A proline in a surface loop, flanked by a methionine and an alanine, marks this site on a bacterial histidine triad (HIT) protein. Its ring offers a small nonpolar surface, with a short helix and further loops close by. The binder was an 89-residue minibinder. All structures and outcomes here came from computational models, and none was checked by experiment.

Target sequence: MSDETCIFCDIAANKMPAFRIYEDDRTLAFADINPATPGHTLVIPKQHYVNIMELTPGDVAAVHQTVQRVARAIKATLKPEGIMIAQLNGAAAGQVIMHYHVHLIPRNPGDALSAMSWQMKPGDMAQIEKLAAQIASVL

Starting binder sequence: DFFFYNLKEVYLIRSYLYNMVKYLLKKLKKGKFSKKEIKKMEEVLKKVEKLFKKIENGEPLTEEEEKELDKLYEEMKKVFERIRKAYNQ

In the starting model, Y16, L17, M20 and L24 of the binder's first helix gathered around that proline, target P17, joined by F80 from the third helix. Binder Y16 also hydrogen-bonded to the proline's backbone, while the binder's N-terminal loop reached toward target M84, L88 and M116. This design served as the current lead at the outset.

## Step 1: F3R+L17M+N19D+M20S

F3R+L17M+N19D+M20S came out behind the starting design in the prediction. Binder F3 had rested on target M84, L88, I105 and M116, while binder L17 and M20 covered P17 and its neighbours. Binder N19 had only grazed target I33. The variant could not be placed reliably on the target, so its contacts are unknown. Trading nonpolar side chains for charged or small polar ones plausibly cost packing, but no single edit could be blamed.

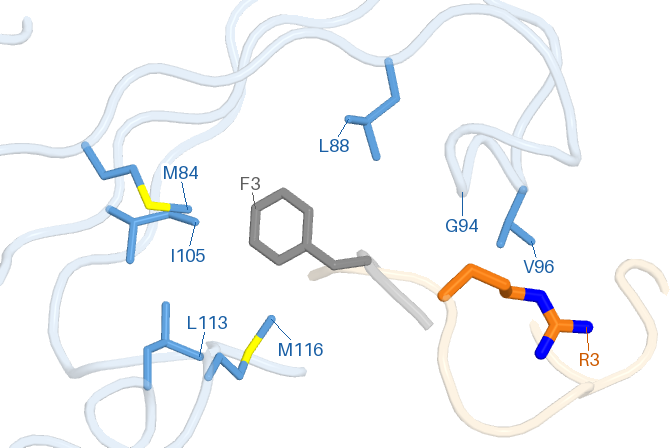
F3R near target M84, L88, I105 and M116, with the old side chain in gray, the new one in orange and target residues in blue. Throughout, dashed lines are the polar contacts of just the one model drawn; only those that persist from model to model count as bonds in the text.

## Step 2: Y5H+F80W

Y5H+F80W was expected to help, and it became the current lead. In the binder's third helix, F80 had lain against target K15, M16 and P17. Tryptophan kept those contacts, extended to N14 and hydrogen-bonded to its backbone, something a phenyl ring cannot do. Binder position 5 only brushed target V96 before and after.

The pose shifted as well, bringing binder Y73 into a hydrogen bond with target D10 and binder K77 into a salt bridge with it. Binder F3 left target M84, and binder L17 left target P17. Tryptophan seemed the likelier contributor, though it was not tried alone.

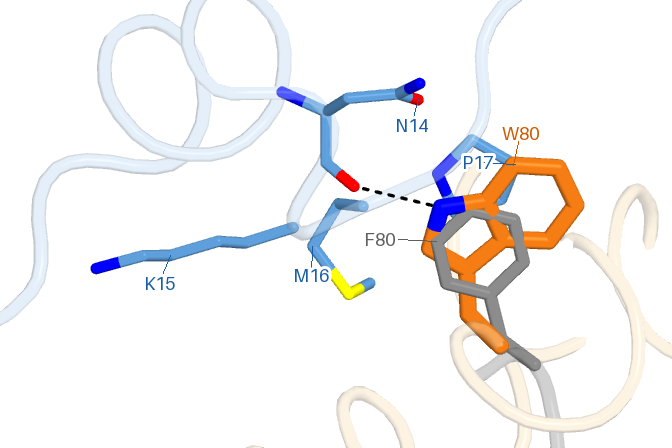
F80W beside target N14, K15, M16 and P17.

## Step 3: R84K

R84K left the prediction about level, and the current lead was retained. Arginine, late in the binder's third helix, had leaned on target N14, whereas lysine hydrogen-bonded to its backbone. The pose moved, adding packing of binder E9 on target V96 and binder I13 on target I7. These new contacts brought no clear advantage.

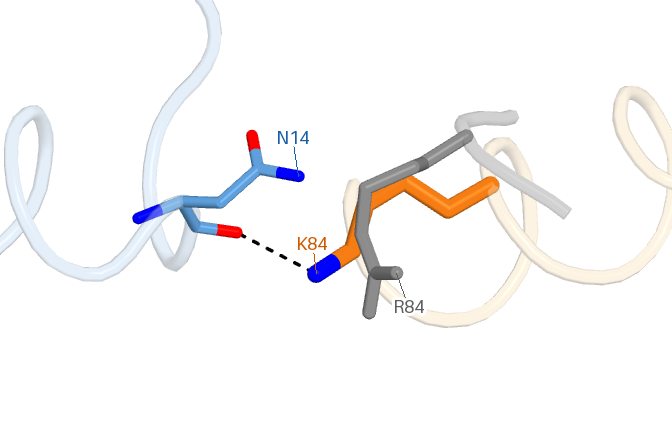
R84K next to target N14.

## Step 4: E9D+L12M+L17Y+R84H

The combination E9D+L12M+L17Y+R84H fell far behind the current lead in the prediction. Binder L12 had contacted target V96, which binder E9 only skimmed; binder L17 had met target M16, and binder R84 target N14. No trustworthy pose emerged afterward. A bulky tyrosine may have crowded M16, but that remained a guess with so much changed together.

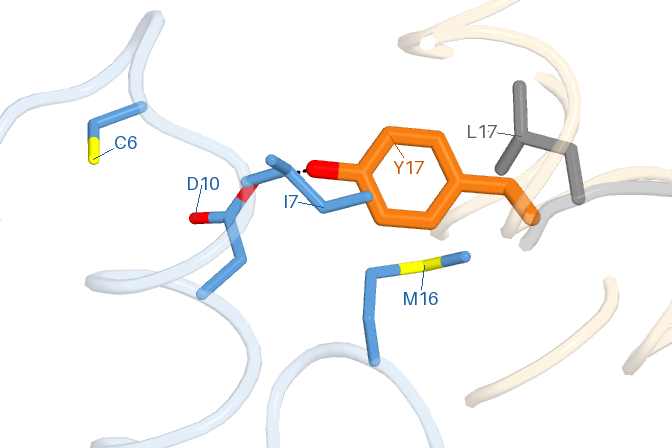
L17Y with target C6, I7, D10 and M16.

## Step 5: L12F

On its own, L12F came out ahead in the prediction and was carried forward. Leucine in the binder's first helix had reached target V96. Phenylalanine settled instead against target I7, F8 and I97, spanning the short helix and a neighbouring loop. The gain belonged to this edit, probably because a broad, nonpolar ring covered that hydrophobic patch better.

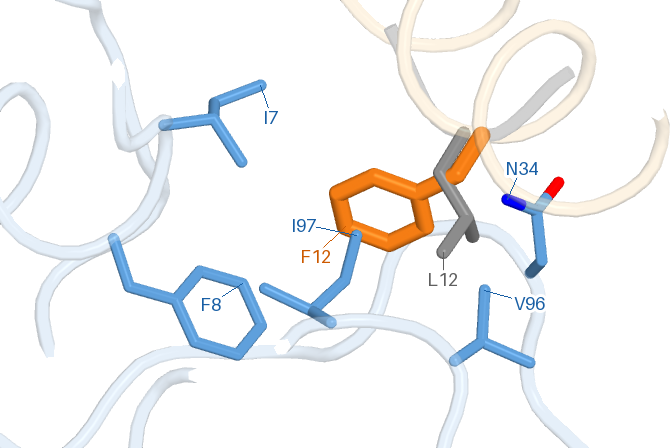
L12F among target I7, F8, N34, V96 and I97.

## Step 6: E9D+Y73W

E9D+Y73W was expected to hurt badly and was set aside. Binder Y73 had lain across target M1, T5, I7, D10 and M16, hydrogen-bonding to D10. Tryptophan, bulkier and without the hydroxyl, held no lasting contact. Shortening binder E9 also removed its faint touch on target V96 and I97. In the shifted pose, binder F12 lost target I7 and F8. Losing the tyrosine looked like the greater cost, although the edits were not separated.

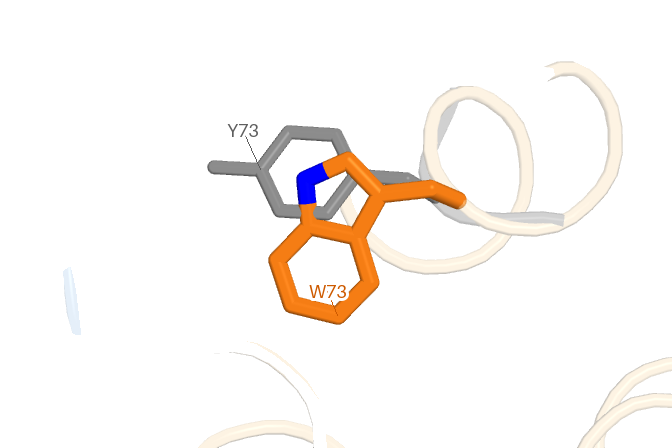
Y73W, with the old binder laid onto the new pose and no target residue close enough to draw.

## Step 7: N19S+Y23F+E63K+R84K

With N19S+Y23F+E63K+R84K, the design moved ahead in the prediction and became the current lead. Local changes were modest: binder S19 just reached target I33, F23 sat on target F19 as tyrosine had, and position 63 stayed off the interface. Binder K84 kept the hydrogen bond to the target's N14 backbone that arginine made by this stage. Elsewhere, binder F3 and F4 gained packing on target T5. That may have helped, but the contacts singled out no edit, and R84K alone had been neutral.

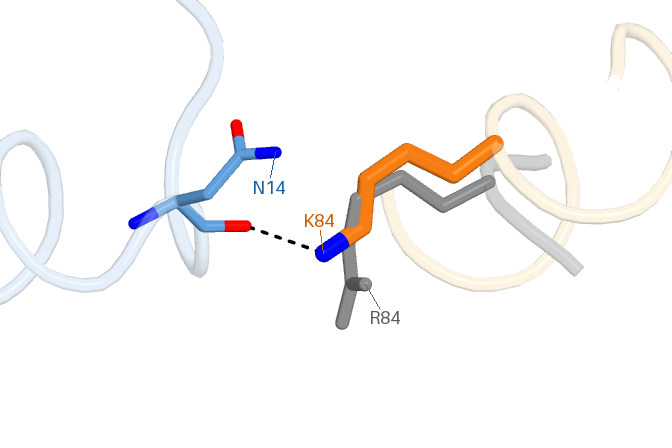
R84K alongside target N14.

## Step 8: F12Y+F23Y+W80Y+K84R

F12Y+F23Y+W80Y+K84R trailed the current lead by a wide margin in the prediction. Binder Y12 kept target F8 and I97 but lost I7. Binder Y80 still covered the target loop and hydrogen-bonded to N14, yet lacked tryptophan's bond to that residue's backbone. Binder Y23 and R84 preserved their predecessors' contacts. The pose moved, with new packing on target M1 and none left between binder F3 or F4 and target T5. Aromatic rings were apparently not interchangeable, with positions 12 and 80 the likeliest sources of trouble.

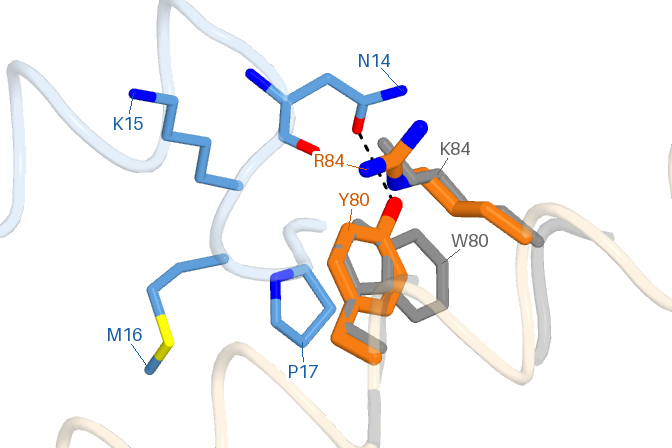
W80Y and K84R with target N14, K15, M16 and P17.

## Step 9: E9R+I13V

The prediction put E9R+I13V behind, so neither edit was kept. Binder position 9 remained marginal, with arginine skimming target E4, V96 and M98. Binder I13 had packed against target I7, but the smaller valine only grazed I97, suggesting that it lacked the reach. Binder F3 and F4 also came away from target T5.

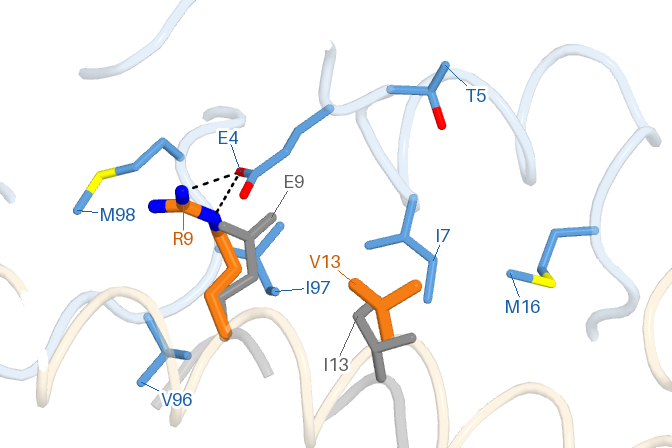
E9R and I13V near target E4, T5, I7, V96, I97 and M98.

## Step 10: F12Q+K77A

A large setback was predicted for F12Q+K77A. Polar glutamine gave up binder F12's packing on target I7, F8 and I97, keeping only a light touch on V96 and I97. Binder K77 had stretched along target K15 and M16 and paired its charge with D10, and alanine did neither. The pose shifted. Either loss could have mattered, and the current lead stayed.

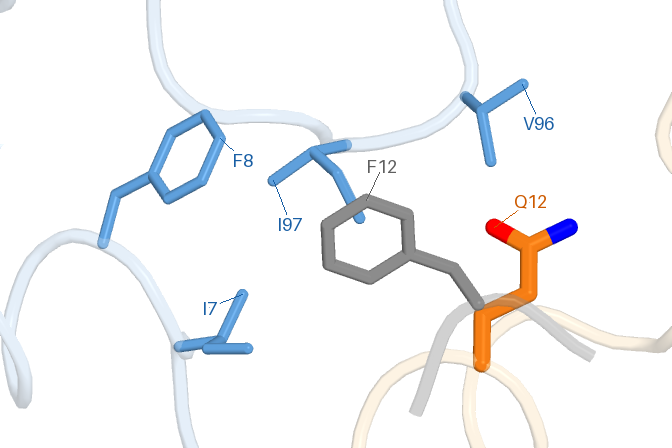
F12Q facing target I7, F8, V96 and I97.

## Step 11: K8R+K84N

K8R+K84N was expected to hurt substantially and was dropped. Binder K8 had packed on target V96, whereas arginine made only glancing contact with A91 and V96. At binder position 84, asparagine lost the hydrogen bond to the target's N14 backbone, perhaps because it was too short. Binder contacts with target T5 and I7 were also lost through F3, F4 and I13.

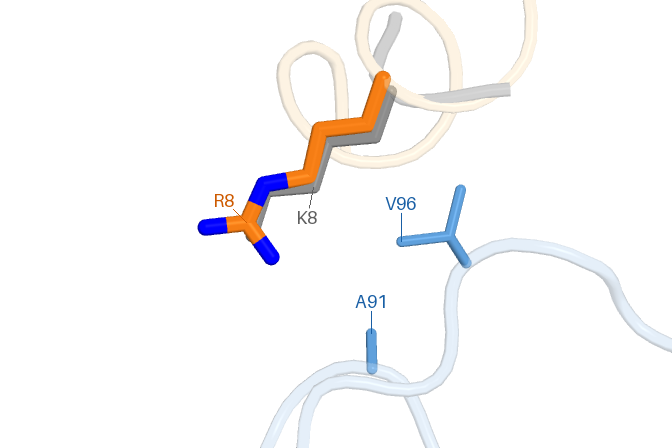
K8R beside target A91 and V96.

## Step 12: K77M+K84R

K77M+K84R came out far behind in the prediction, leaving the current lead in place. Methionine resembles lysine in length but has no charge. At binder position 77 it lost the salt bridge to target D10 and scarcely met K15 and M16. Binder R84 only brushed target N14, and the pose moved. Since arginine and lysine had performed alike at 84 in step 3, the missing charge at 77 was the stronger suspect.

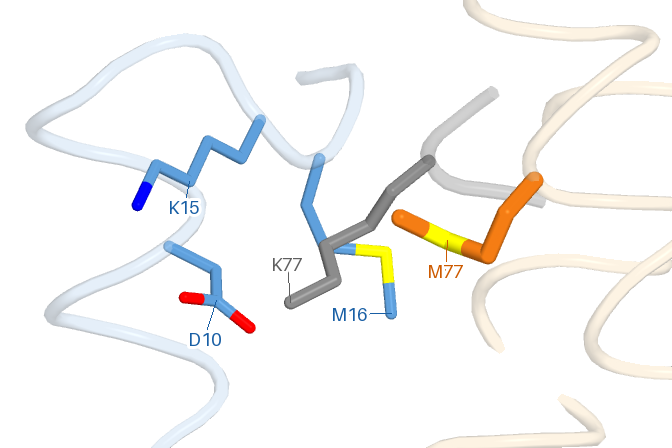
K77M with target D10, K15 and M16.

## Step 13: M20R+E74P

For M20R+E74P, the prediction was a steep drop, and the pair was discarded. Binder M20 had nestled against target P17, F19 and I33, while binder E74 had no stable contact. The variant yielded no dependable pose. Arginine would bring a charge to a nonpolar patch, and proline could disrupt the binder's third helix, so either was a plausible cause.

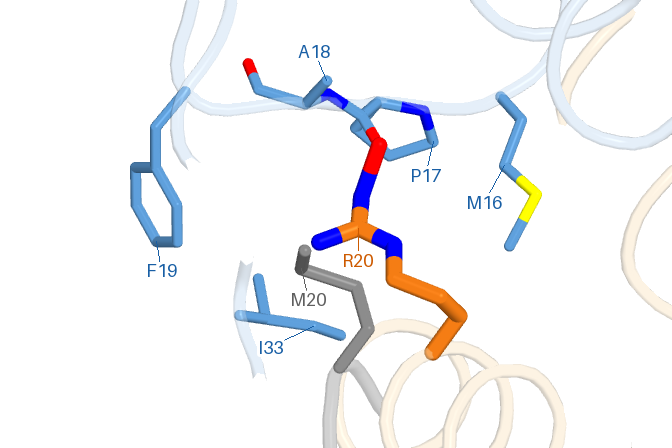
M20R near target M16, P17, A18, F19 and I33.

## Step 14: R14V+S15Q

R14V+S15Q was expected to help and was adopted into the current lead. Both positions lay in the binder's first helix. Position 14 made no persistent target contact with either side chain, and position 15 only grazed target N34 before and after. The contacts did not explain the gain.

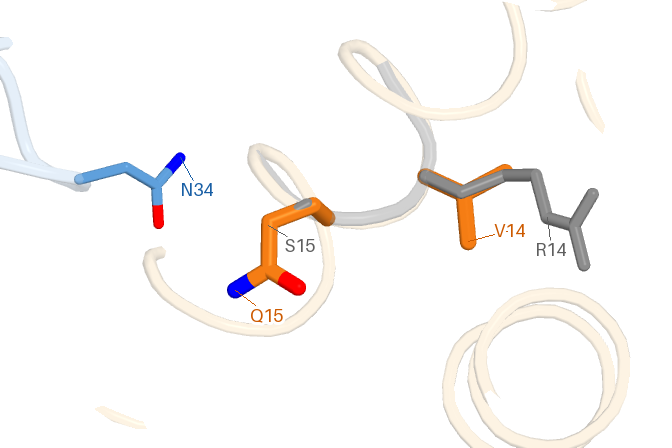
S15Q and R14V, with target N34.

## Step 15: F12Y+Q15H+F23M+K77E

In the prediction, F12Y+Q15H+F23M+K77E landed well behind the current lead and was not kept. Binder H15 gained a hydrogen bond to target N34, and M23 stayed on target F19. However, binder Y12 again lost target I7, and E77 lost all steady contact, plausibly repelled by the like charge of target D10. As the pose shifted, binder Y73 left target T5 and I7, and binder L24 left P17.

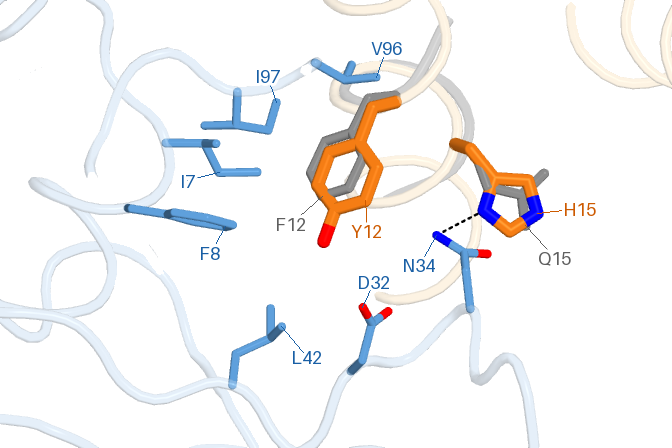
F12Y and Q15H around target I7, F8, N34, V96 and I97.

## Step 16: D70H

D70H alone was expected to hurt considerably and was rejected. Neither side chain at this position in the binder's third helix held a target contact. About a turn away, though, binder Y73 lost target I7 and D10, including the hydrogen bond. The effect therefore seemed indirect, and the contacts did not reveal how it arose.

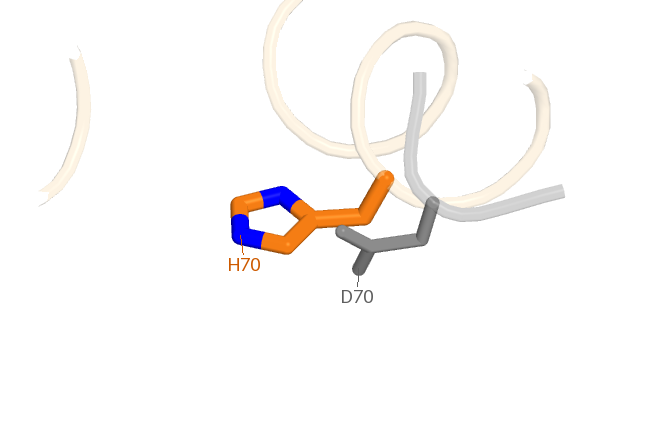
D70H, with the old binder laid onto the new pose and no target residue near enough to show.

## What the predictions favor

The best design was the one from step 14, which came out far ahead of the start in the prediction and had a confidently modelled interface. It carried Y5H+L12F+R14V+S15Q+N19S+Y23F+E63K+F80W+R84K.

Final binder sequence: DFFFHNLKEVYFIVQYLYSMVKFLLKKLKKGKFSKKEIKKMEEVLKKVEKLFKKIENGEPLTKEEEKELDKLYEEMKKVWERIKKAYNQ

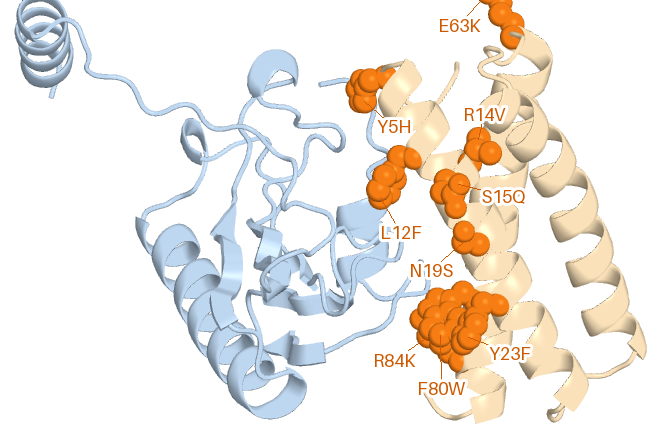
The whole final complex, with the target in pale blue, the binder in pale orange and side chains that differ from the start as orange spheres.

The predictions favored nonpolar coverage from the binder's first helix. Phenylalanine at 12, the only gain traced to a single edit, covered target I7, F8 and I97, with binder I13 also on I7 and binder K8 on V96. Binder L17, M20, F23 and L24 covered target M16, P17 and F19. Binder Y16, never varied, added packing and a hydrogen bond to the P17 backbone.

From the third helix, they favored side chains that both packed and made polar bonds: tyrosine at 73 and lysine at 77 for target D10, and tryptophan at 80 for the loop from N14 to P17. A long basic residue at binder position 84 suited the target's N14 backbone.

The models argued against polar groups at binder positions 12 and 20, removing or reversing the charge at 77, and other rings at 73 or 80, though this evidence came from combined edits. They also disfavored histidine at binder position 70, where a residue with no steady target contact still affected the modelled interface.